Nanobody variants against a rubrerythrin diiron-binding domain-containing protein

The target was a rubrerythrin diiron-binding domain-containing protein, or possibly one domain of it.

Target sequence: MFTNNLYNLMLQAVEEHKSLWRIKDDYMQDASQSPESLAFWEKAIEDKENHIRELKVLIREELNK

Starting nanobody sequence: ELQLVESGGGLVQAGGSLTVSCAASGRTSSINAMGWSRQAPGKERELVAVILSYGMTLYADTVKGRFTISRDNAKNTLYLQMNSLKPEDTAMYYCAAGDPEDPYEWYWGQGTQVTVSG

In silico complex, binder last:
Amino acid sequence: MFTNNLYNLMLQAVEEHKSLWRIKDDYMQDASQSPESLAFWEKAIEDKENHIRELKVLIREELNK
Amino acid sequence: ELQLVESGGGLVQAGGSLTVSCAASGRTSSINAMGWSRQAPGKERELVAVILSYGMTLYADTVKGRFTISRDNAKNTLYLQMNSLKPEDTAMYYCAAGDPEDPYEWYWGQGTQVTVSG
Repeated sequence: MFTNNLYNLMLQAVEEHKSLWRIKDDYMQDASQSPESLAFWEKAIEDKENHIRELKVLIREELNK
Repeated sequence: ELQLVESGGGLVQAGGSLTVSCAASGRTSSINAMGWSRQAPGKERELVAVILSYGMTLYADTVKGRFTISRDNAKNTLYLQMNSLKPEDTAMYYCAAGDPEDPYEWYWGQGTQVTVSG
């Protein structure tokens, strides 16, 4: 069943992916002269990649209910 | 506002292939998620496959390796390619889409019947 929970998980995965793309494509370059900002963006990339992996597992579990 | 119309269902022999389609019309921009569900006679509706707007696809274990979900954004059309069909795949297949301006509202079509004789 397409529940609100399933929709929220899928939407969050989409939003995290959009944010990740902007960080990698634009923000890292803009921060190249700011070591502390660059370090933050590097950590944000790792966190969002982890979130997306976790969301994929949760979405798969919802699909098999 | 967002309308979904499934088509392409029919009768197919076990081991065969069939593609069902879902045409989206109305407000189709920025649909975040689409998917297919199915309901066999006397059974609860079950999820089959989903596709996210950035292209990630996920499948229920019962169809993984046999079914492929895809989306043609230019035509606003969702597809489900079904291979190696079994009699237990017999069901009404429903398309679903998440409304980008109302994330708590799934839109569904009327369904298309797939019957696998075996």

All structures and changes in binding described here were predicted by computation, and none was measured.

1. The G35M variant was predicted to bind about as well as the starting nanobody, which remained the current lead. Glycine at this CDR1 position had only grazed target F2, whereas methionine packed against its ring. However, binder S37 and A96 lost their own contacts with F2, so the longer side chain seems to have replaced existing packing more than added to it. Elsewhere, binder Y104 gained a hydrogen bond to target N8, and binder L47 left target M1.

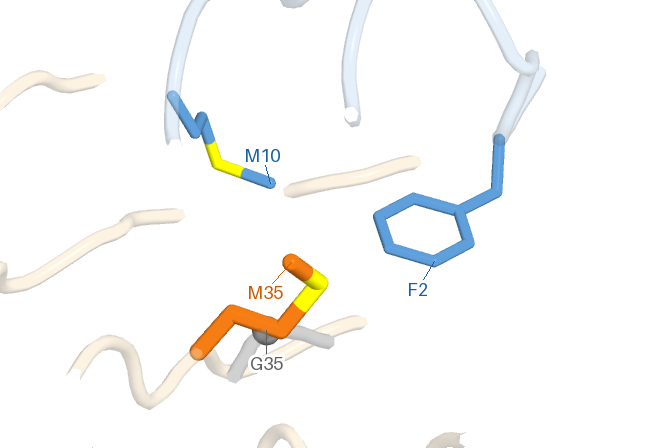
G35M is shown with target F2 and M10, with the old side chain in gray, the new one in orange and target residues in blue. The close-ups each come from a single predicted structure, whose polar contacts are dashed; the discussion ignores those that don't recur across predictions.

2. Given V50I, the design was expected to roughly equal the current lead in binding, and the mutation was not kept. Valine in CDR2 had touched target F2, M10 and L63, but isoleucine, although one carbon larger, retained only M10. Binder W106 also lost a hydrogen bond to the backbone of target F2. New contacts from binder Y54 to target A13 and from binder L58 to target R60 may have offset these losses.

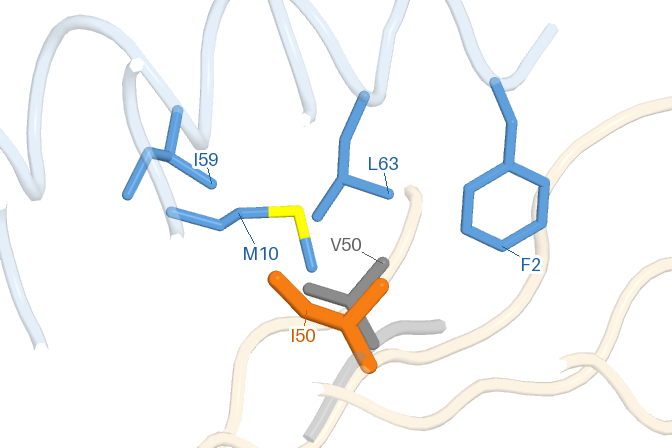
V50I is shown with target F2, M10, I59 and L63.

3. Per the model, I51L probably left recognition of the target intact. This CDR2 isoleucine had only brushed target M10, and leucine made no consistent contact. An exchange between hydrophobic isomers presumably mattered little at a position so marginal to the interface, and isoleucine was retained.

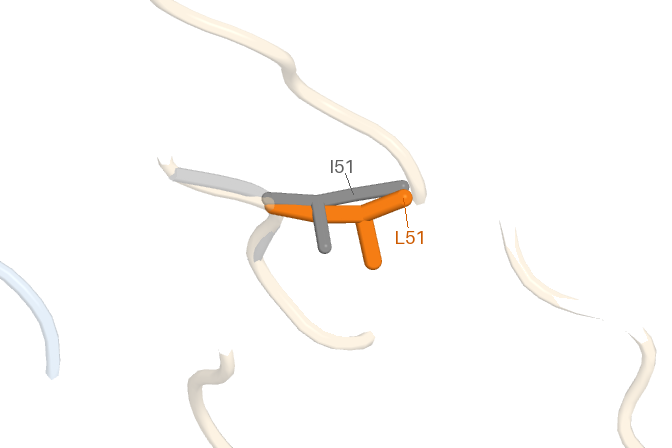
I51L is shown with no target residue near enough to be drawn.

4. All told, the G98I variant was predicted to bind more strongly, and it became the current lead. Glycine in CDR3 had made only glancing contact with target Y7, while isoleucine lay against Y7, M10 and L11, a hydrophobic patch on one face of a target helix. Covering that patch with a nonpolar side chain is the likely source of the gain. Binder S53, Y54 and M56 also picked up contacts with target V14, K18 and H17, respectively, although binder A33, L47 and P103 gave up some packing.

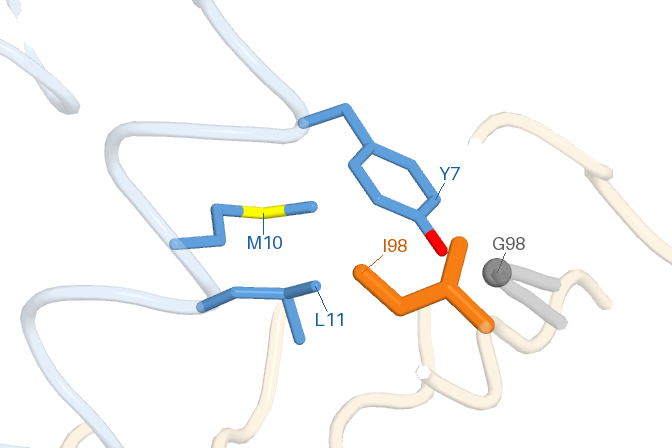
G98I is shown with target Y7, M10 and L11.

5. With N32A+S53D, the design was expected to surpass the current lead in binding, and both mutations were carried forward. In CDR1, asparagine had rested on target L11 and V14, which the shorter alanine scarcely reached. In CDR2, aspartate lay against target V14 just as serine had. These contacts do not explain the gain. Removing a polar amide from a hydrophobic surface or adding a negative charge near target K18 could have helped, but neither mutation was tested alone.

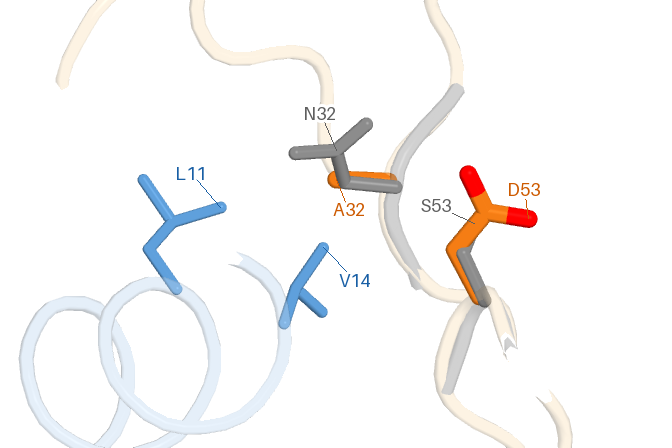
N32A+S53D is shown with target L11 and V14.

6. In the model, Y54L made little apparent difference to recognition and was not adopted. The CDR2 tyrosine had spanned target V14, H17, K18 and W21, whereas leucine reached only H17 and K18. Binder I98 also lost target L11, and binder L58 lost target R60. A new salt bridge between binder D53 and target K18 may have compensated for the reduced packing.

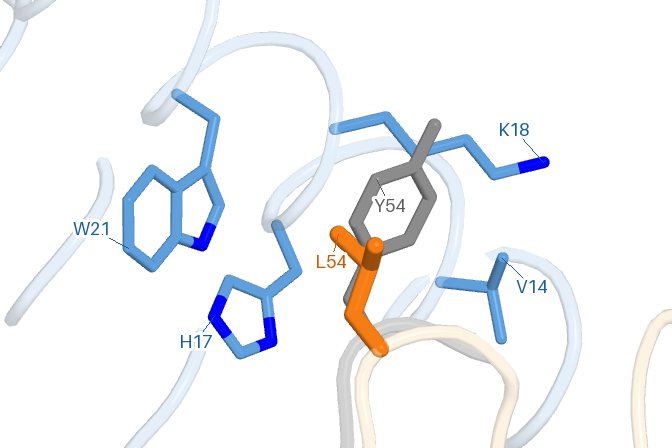
Y54L is shown with target V14, H17, K18 and W21.

7. The Y54N+Y104H variant was predicted to bind more weakly, so the current lead stood. Asparagine at binder position 54 held only target H17, giving up V14, K18 and W21. In CDR3, histidine kept the packing on target N4 and Y7 and the hydrogen bond to N8, but lost the packing on N8 and a backbone hydrogen bond with Y7. Both replacements were smaller and more polar than tyrosine and probably covered the helix less well, though their separate effects could not be distinguished.

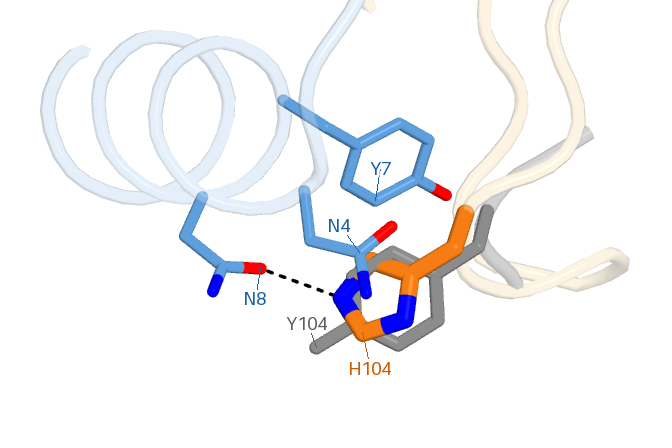
Y104H is shown with target N4, Y7 and N8.

8. Given L52Y+T57H, the design was expected to fall far short of the current lead in binding, and it was set aside. In CDR2, L52 had sat against target M10 and V14, while T57 had lightly touched target K56. The variant could not be placed reliably on the target, so its new contacts were unknown. A bulky tyrosine may not fit where leucine met the helix, but the histidine could also have contributed.

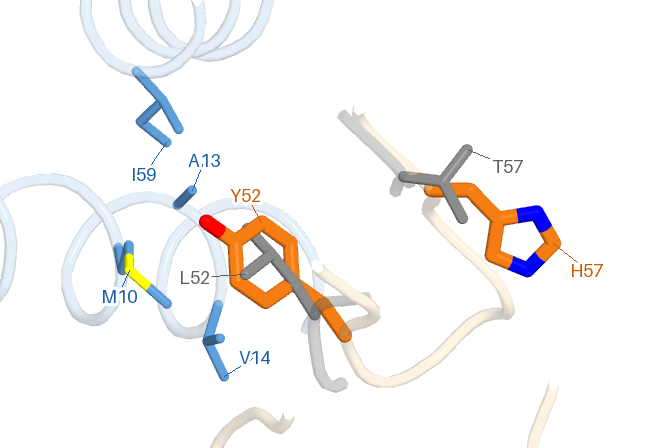
L52Y+T57H is shown with target M10, A13, V14 and I59.

9. Per the model, A32W probably neither helped nor harmed recognition, and alanine was kept. Where alanine had hardly reached target L11 and V14, tryptophan extended from CDR1 across target Y7, M10, L11 and V14. At the same time, binder I98 lost its contacts with target M10 and L11. The two side chains apparently competed for one hydrophobic patch, so the large ring brought no net benefit.

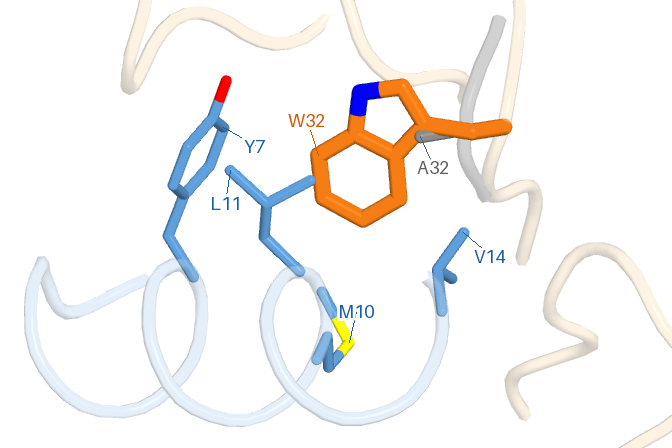
A32W is shown with target Y7, M10, L11 and V14.

10. The L52Y+Y104K variant was predicted to bind far more weakly than the current lead and was dropped. It replaced the leucine that met target M10 and V14, together with the tyrosine that packed and hydrogen-bonded along target N4, Y7 and N8. No dependable bound arrangement emerged. Because design 8 shared both L52Y and this outcome, crowding at binder position 52 is a plausible common cause, although exchanging an aromatic ring for a flexible, charged lysine may have been costly too.

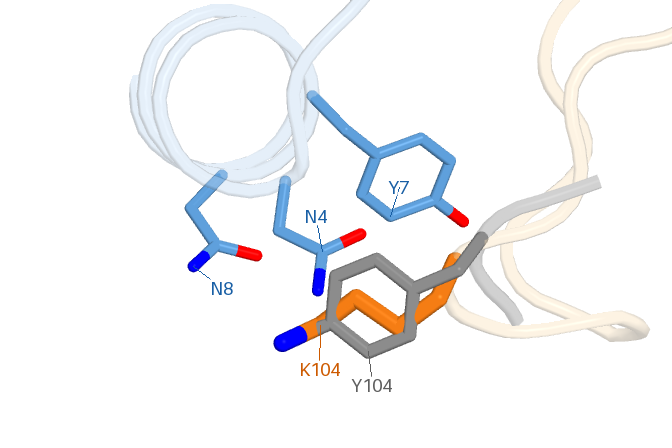
Y104K is shown with target N4, Y7 and N8.

11. With M56W, binding was expected to fall far below that of the current lead, and methionine was retained. Both side chains at this CDR2 position lay against target H17 and K56. Nearby, binder D53 traded its packing on target V14 for a salt bridge with target K18. These modest changes do not account for so large a loss. One possibility is that the site accommodates a slender, flexible chain much better than a rigid indole.

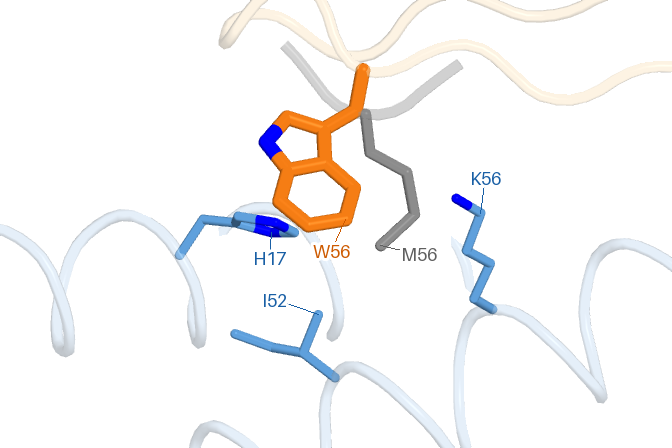
M56W is shown with target H17, I52 and K56.

12. According to the model, L58V probably enhanced recognition of the target, and this design became the current lead. Leucine in CDR2 had contacted target K56, I59 and R60. Valine kept all of these and added target L63, while binder M56 gained target A13. Since the smaller residue made the broader contact, its compact, branched shape may have let this part of the nanobody settle more closely against the helix.

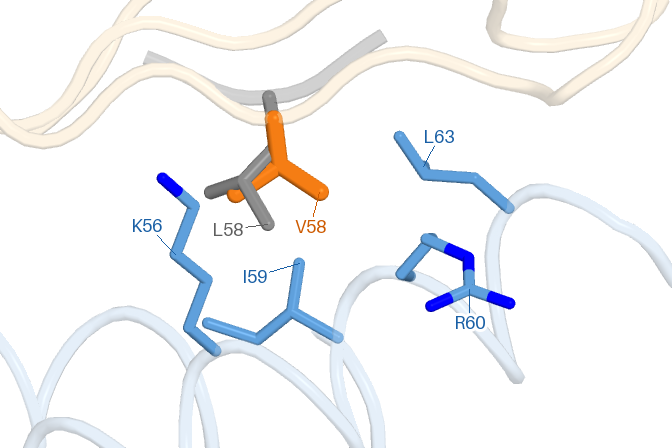
L58V is shown with target K56, I59, R60 and L63.

13. Overall, the Y59F+I98T variant was computed to bind more weakly, and neither mutation was kept. Phenylalanine in CDR2 only skimmed target R60 and L63, as tyrosine had. Threonine in CDR3 held target Y7 but lost M10 and L11, and binder Y104 lost its backbone hydrogen bond with target Y7. The contacts suggest that the smaller, polar threonine left the hydrophobic patch less well covered. That would agree with design 4, although I98T was not tested separately.

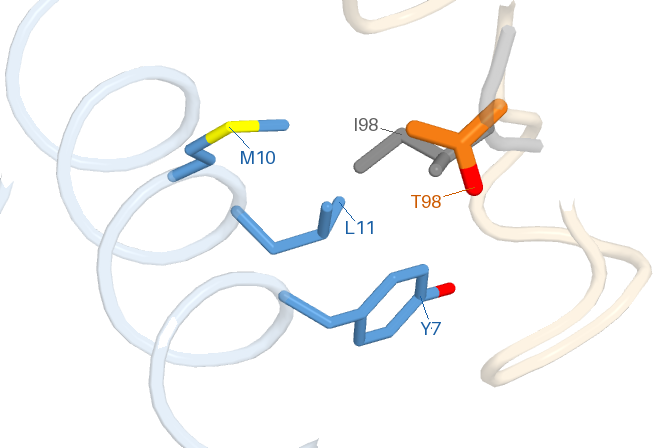
I98T is shown with target Y7, M10 and L11.

14. Given D53L, the design was expected to roughly match the current lead in binding, and aspartate stayed. Leucine rested on target V14 just as aspartate had, with no change in contacts elsewhere. The similar results for an acidic and a hydrophobic side chain suggest that this CDR2 position was permissive and did not require a negative charge.

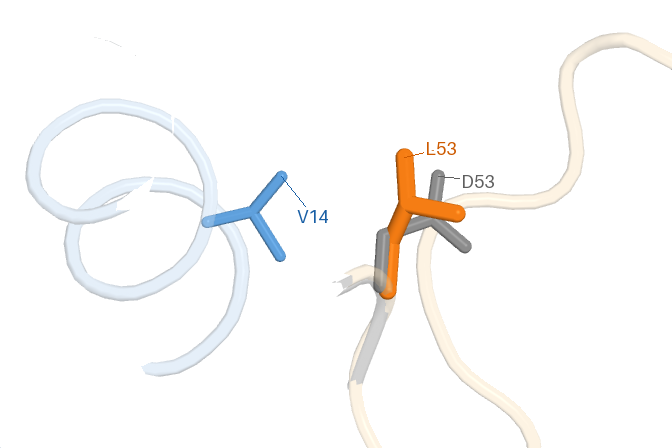
D53L is shown with target V14.

15. Per the model, M56Q probably impaired recognition, leaving the current lead in place. Methionine had packed against target A13, H17 and K56, whereas glutamine made only a hydrogen bond to K56. Binder Y54 also lost contact with target K18 and W21. Glutamine resembles methionine in length but ends in a polar amide, which suggests that nonpolar packing was worth more here than the new hydrogen bond.

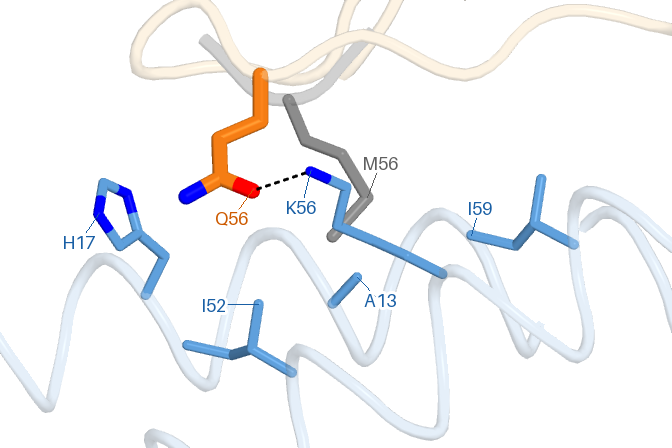
M56Q is shown with target A13, H17, I52, K56 and I59.

16. The Y54L variant, now made in a background containing L58V, was predicted to bind much like the current lead, and tyrosine was kept. Leucine lost target V14 but held H17, K18 and, this time, W21. Binder D53 again formed a salt bridge with target K18, while binder A33 gained target M10 and binder M56 lost target A13. Together with design 6, this suggested that a sizeable aliphatic side chain could stand in for the aromatic ring.

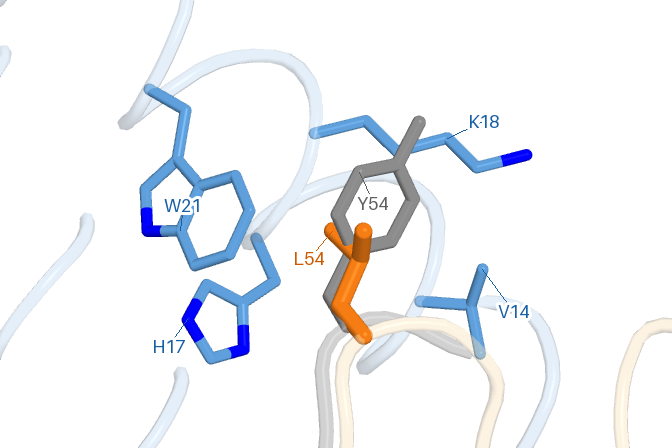
Y54L is shown beside target V14, H17, K18 and W21.

17. With Y59L, expected binding was about level with that of the current lead, and the mutation was not carried forward. Leucine, like tyrosine, made only faint contact with target R60 and L63. This CDR2 side chain appeared to lie at the margin of the interface, where neither its ring nor its hydroxyl contributed much.

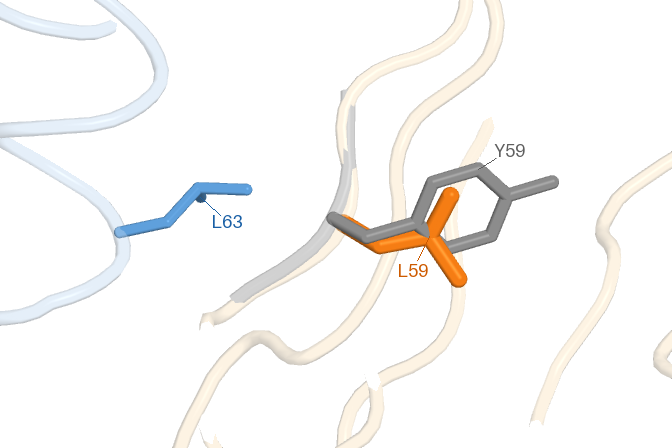
Y59L is shown with target L63.

18. In the model, D99I probably left recognition unchanged, and the current lead was retained. Both aspartate and isoleucine at this CDR3 position formed a backbone hydrogen bond to target Y7. An interaction made through the main chain can survive a change of side chain, which likely explains why removing the charge had so little effect.

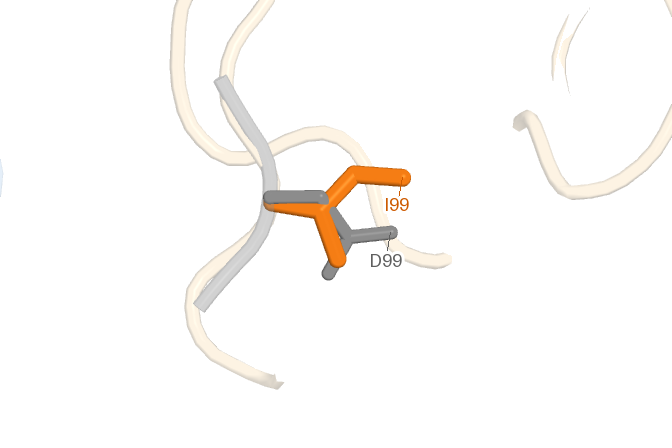
D99I is shown with no target residue close enough to be drawn.

The best design overall was design 12, which carried N32A+S53D+L58V+G98I and was predicted to bind far more strongly than the starting nanobody.

Final nanobody sequence: ELQLVESGGGLVQAGGSLTVSCAASGRTSSIAAMGWSRQAPGKERELVAVILDYGMTVYADTVKGRFTISRDNAKNTLYLQMNSLKPEDTAMYYCAAIDPEDPYEWYWGQGTQVTVSG

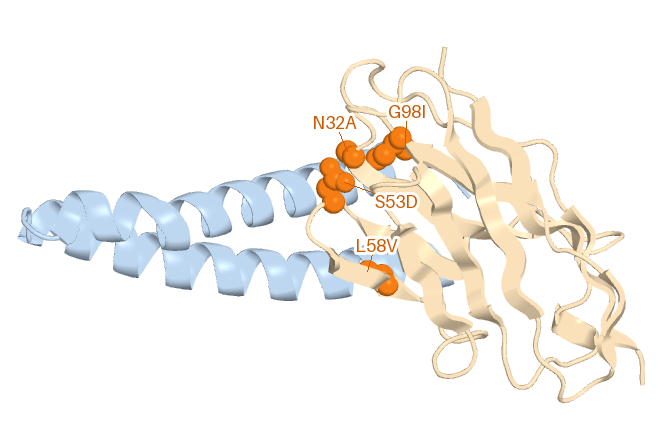
The final complex is shown with the target in pale blue, the binder in pale orange and the side chains that differ from the start as orange spheres.

Taken together, the predictions favor nonpolar side chains of moderate size against this target's helices. The clearest preferences are for binder I98 on target Y7, M10 and L11, a compact V58 on target K56, I59, R60 and L63, and a flexible M56 on target A13, H17 and K56. Binder position 54 accepts tyrosine or leucine against target H17 and K18. Binder L52 on target M10 and V14, and binder Y104 on target N4, Y7 and N8, also appear worth preserving, though both were changed only in pairs. Among the positions never varied, binder W106 covers target F2, L6, Y7 and M10, binder framework residues S37, R45, L47 and W108 surround target F2, and binder D61 makes polar contacts with target R60 and N64.

The predictions argue against tryptophan or glutamine at binder position 56 and glycine at 98. Less directly, they disfavor tyrosine at 52, threonine at 98 and the polar replacements tried at 54 and 104. Binder positions 51, 53, 59 and 99 tolerated single substitutions without predicted benefit, as did extra bulk at 32, 35 and 50. The favored binder covers exposed hydrophobic surface on the target without displacing neighboring side chains that already do so.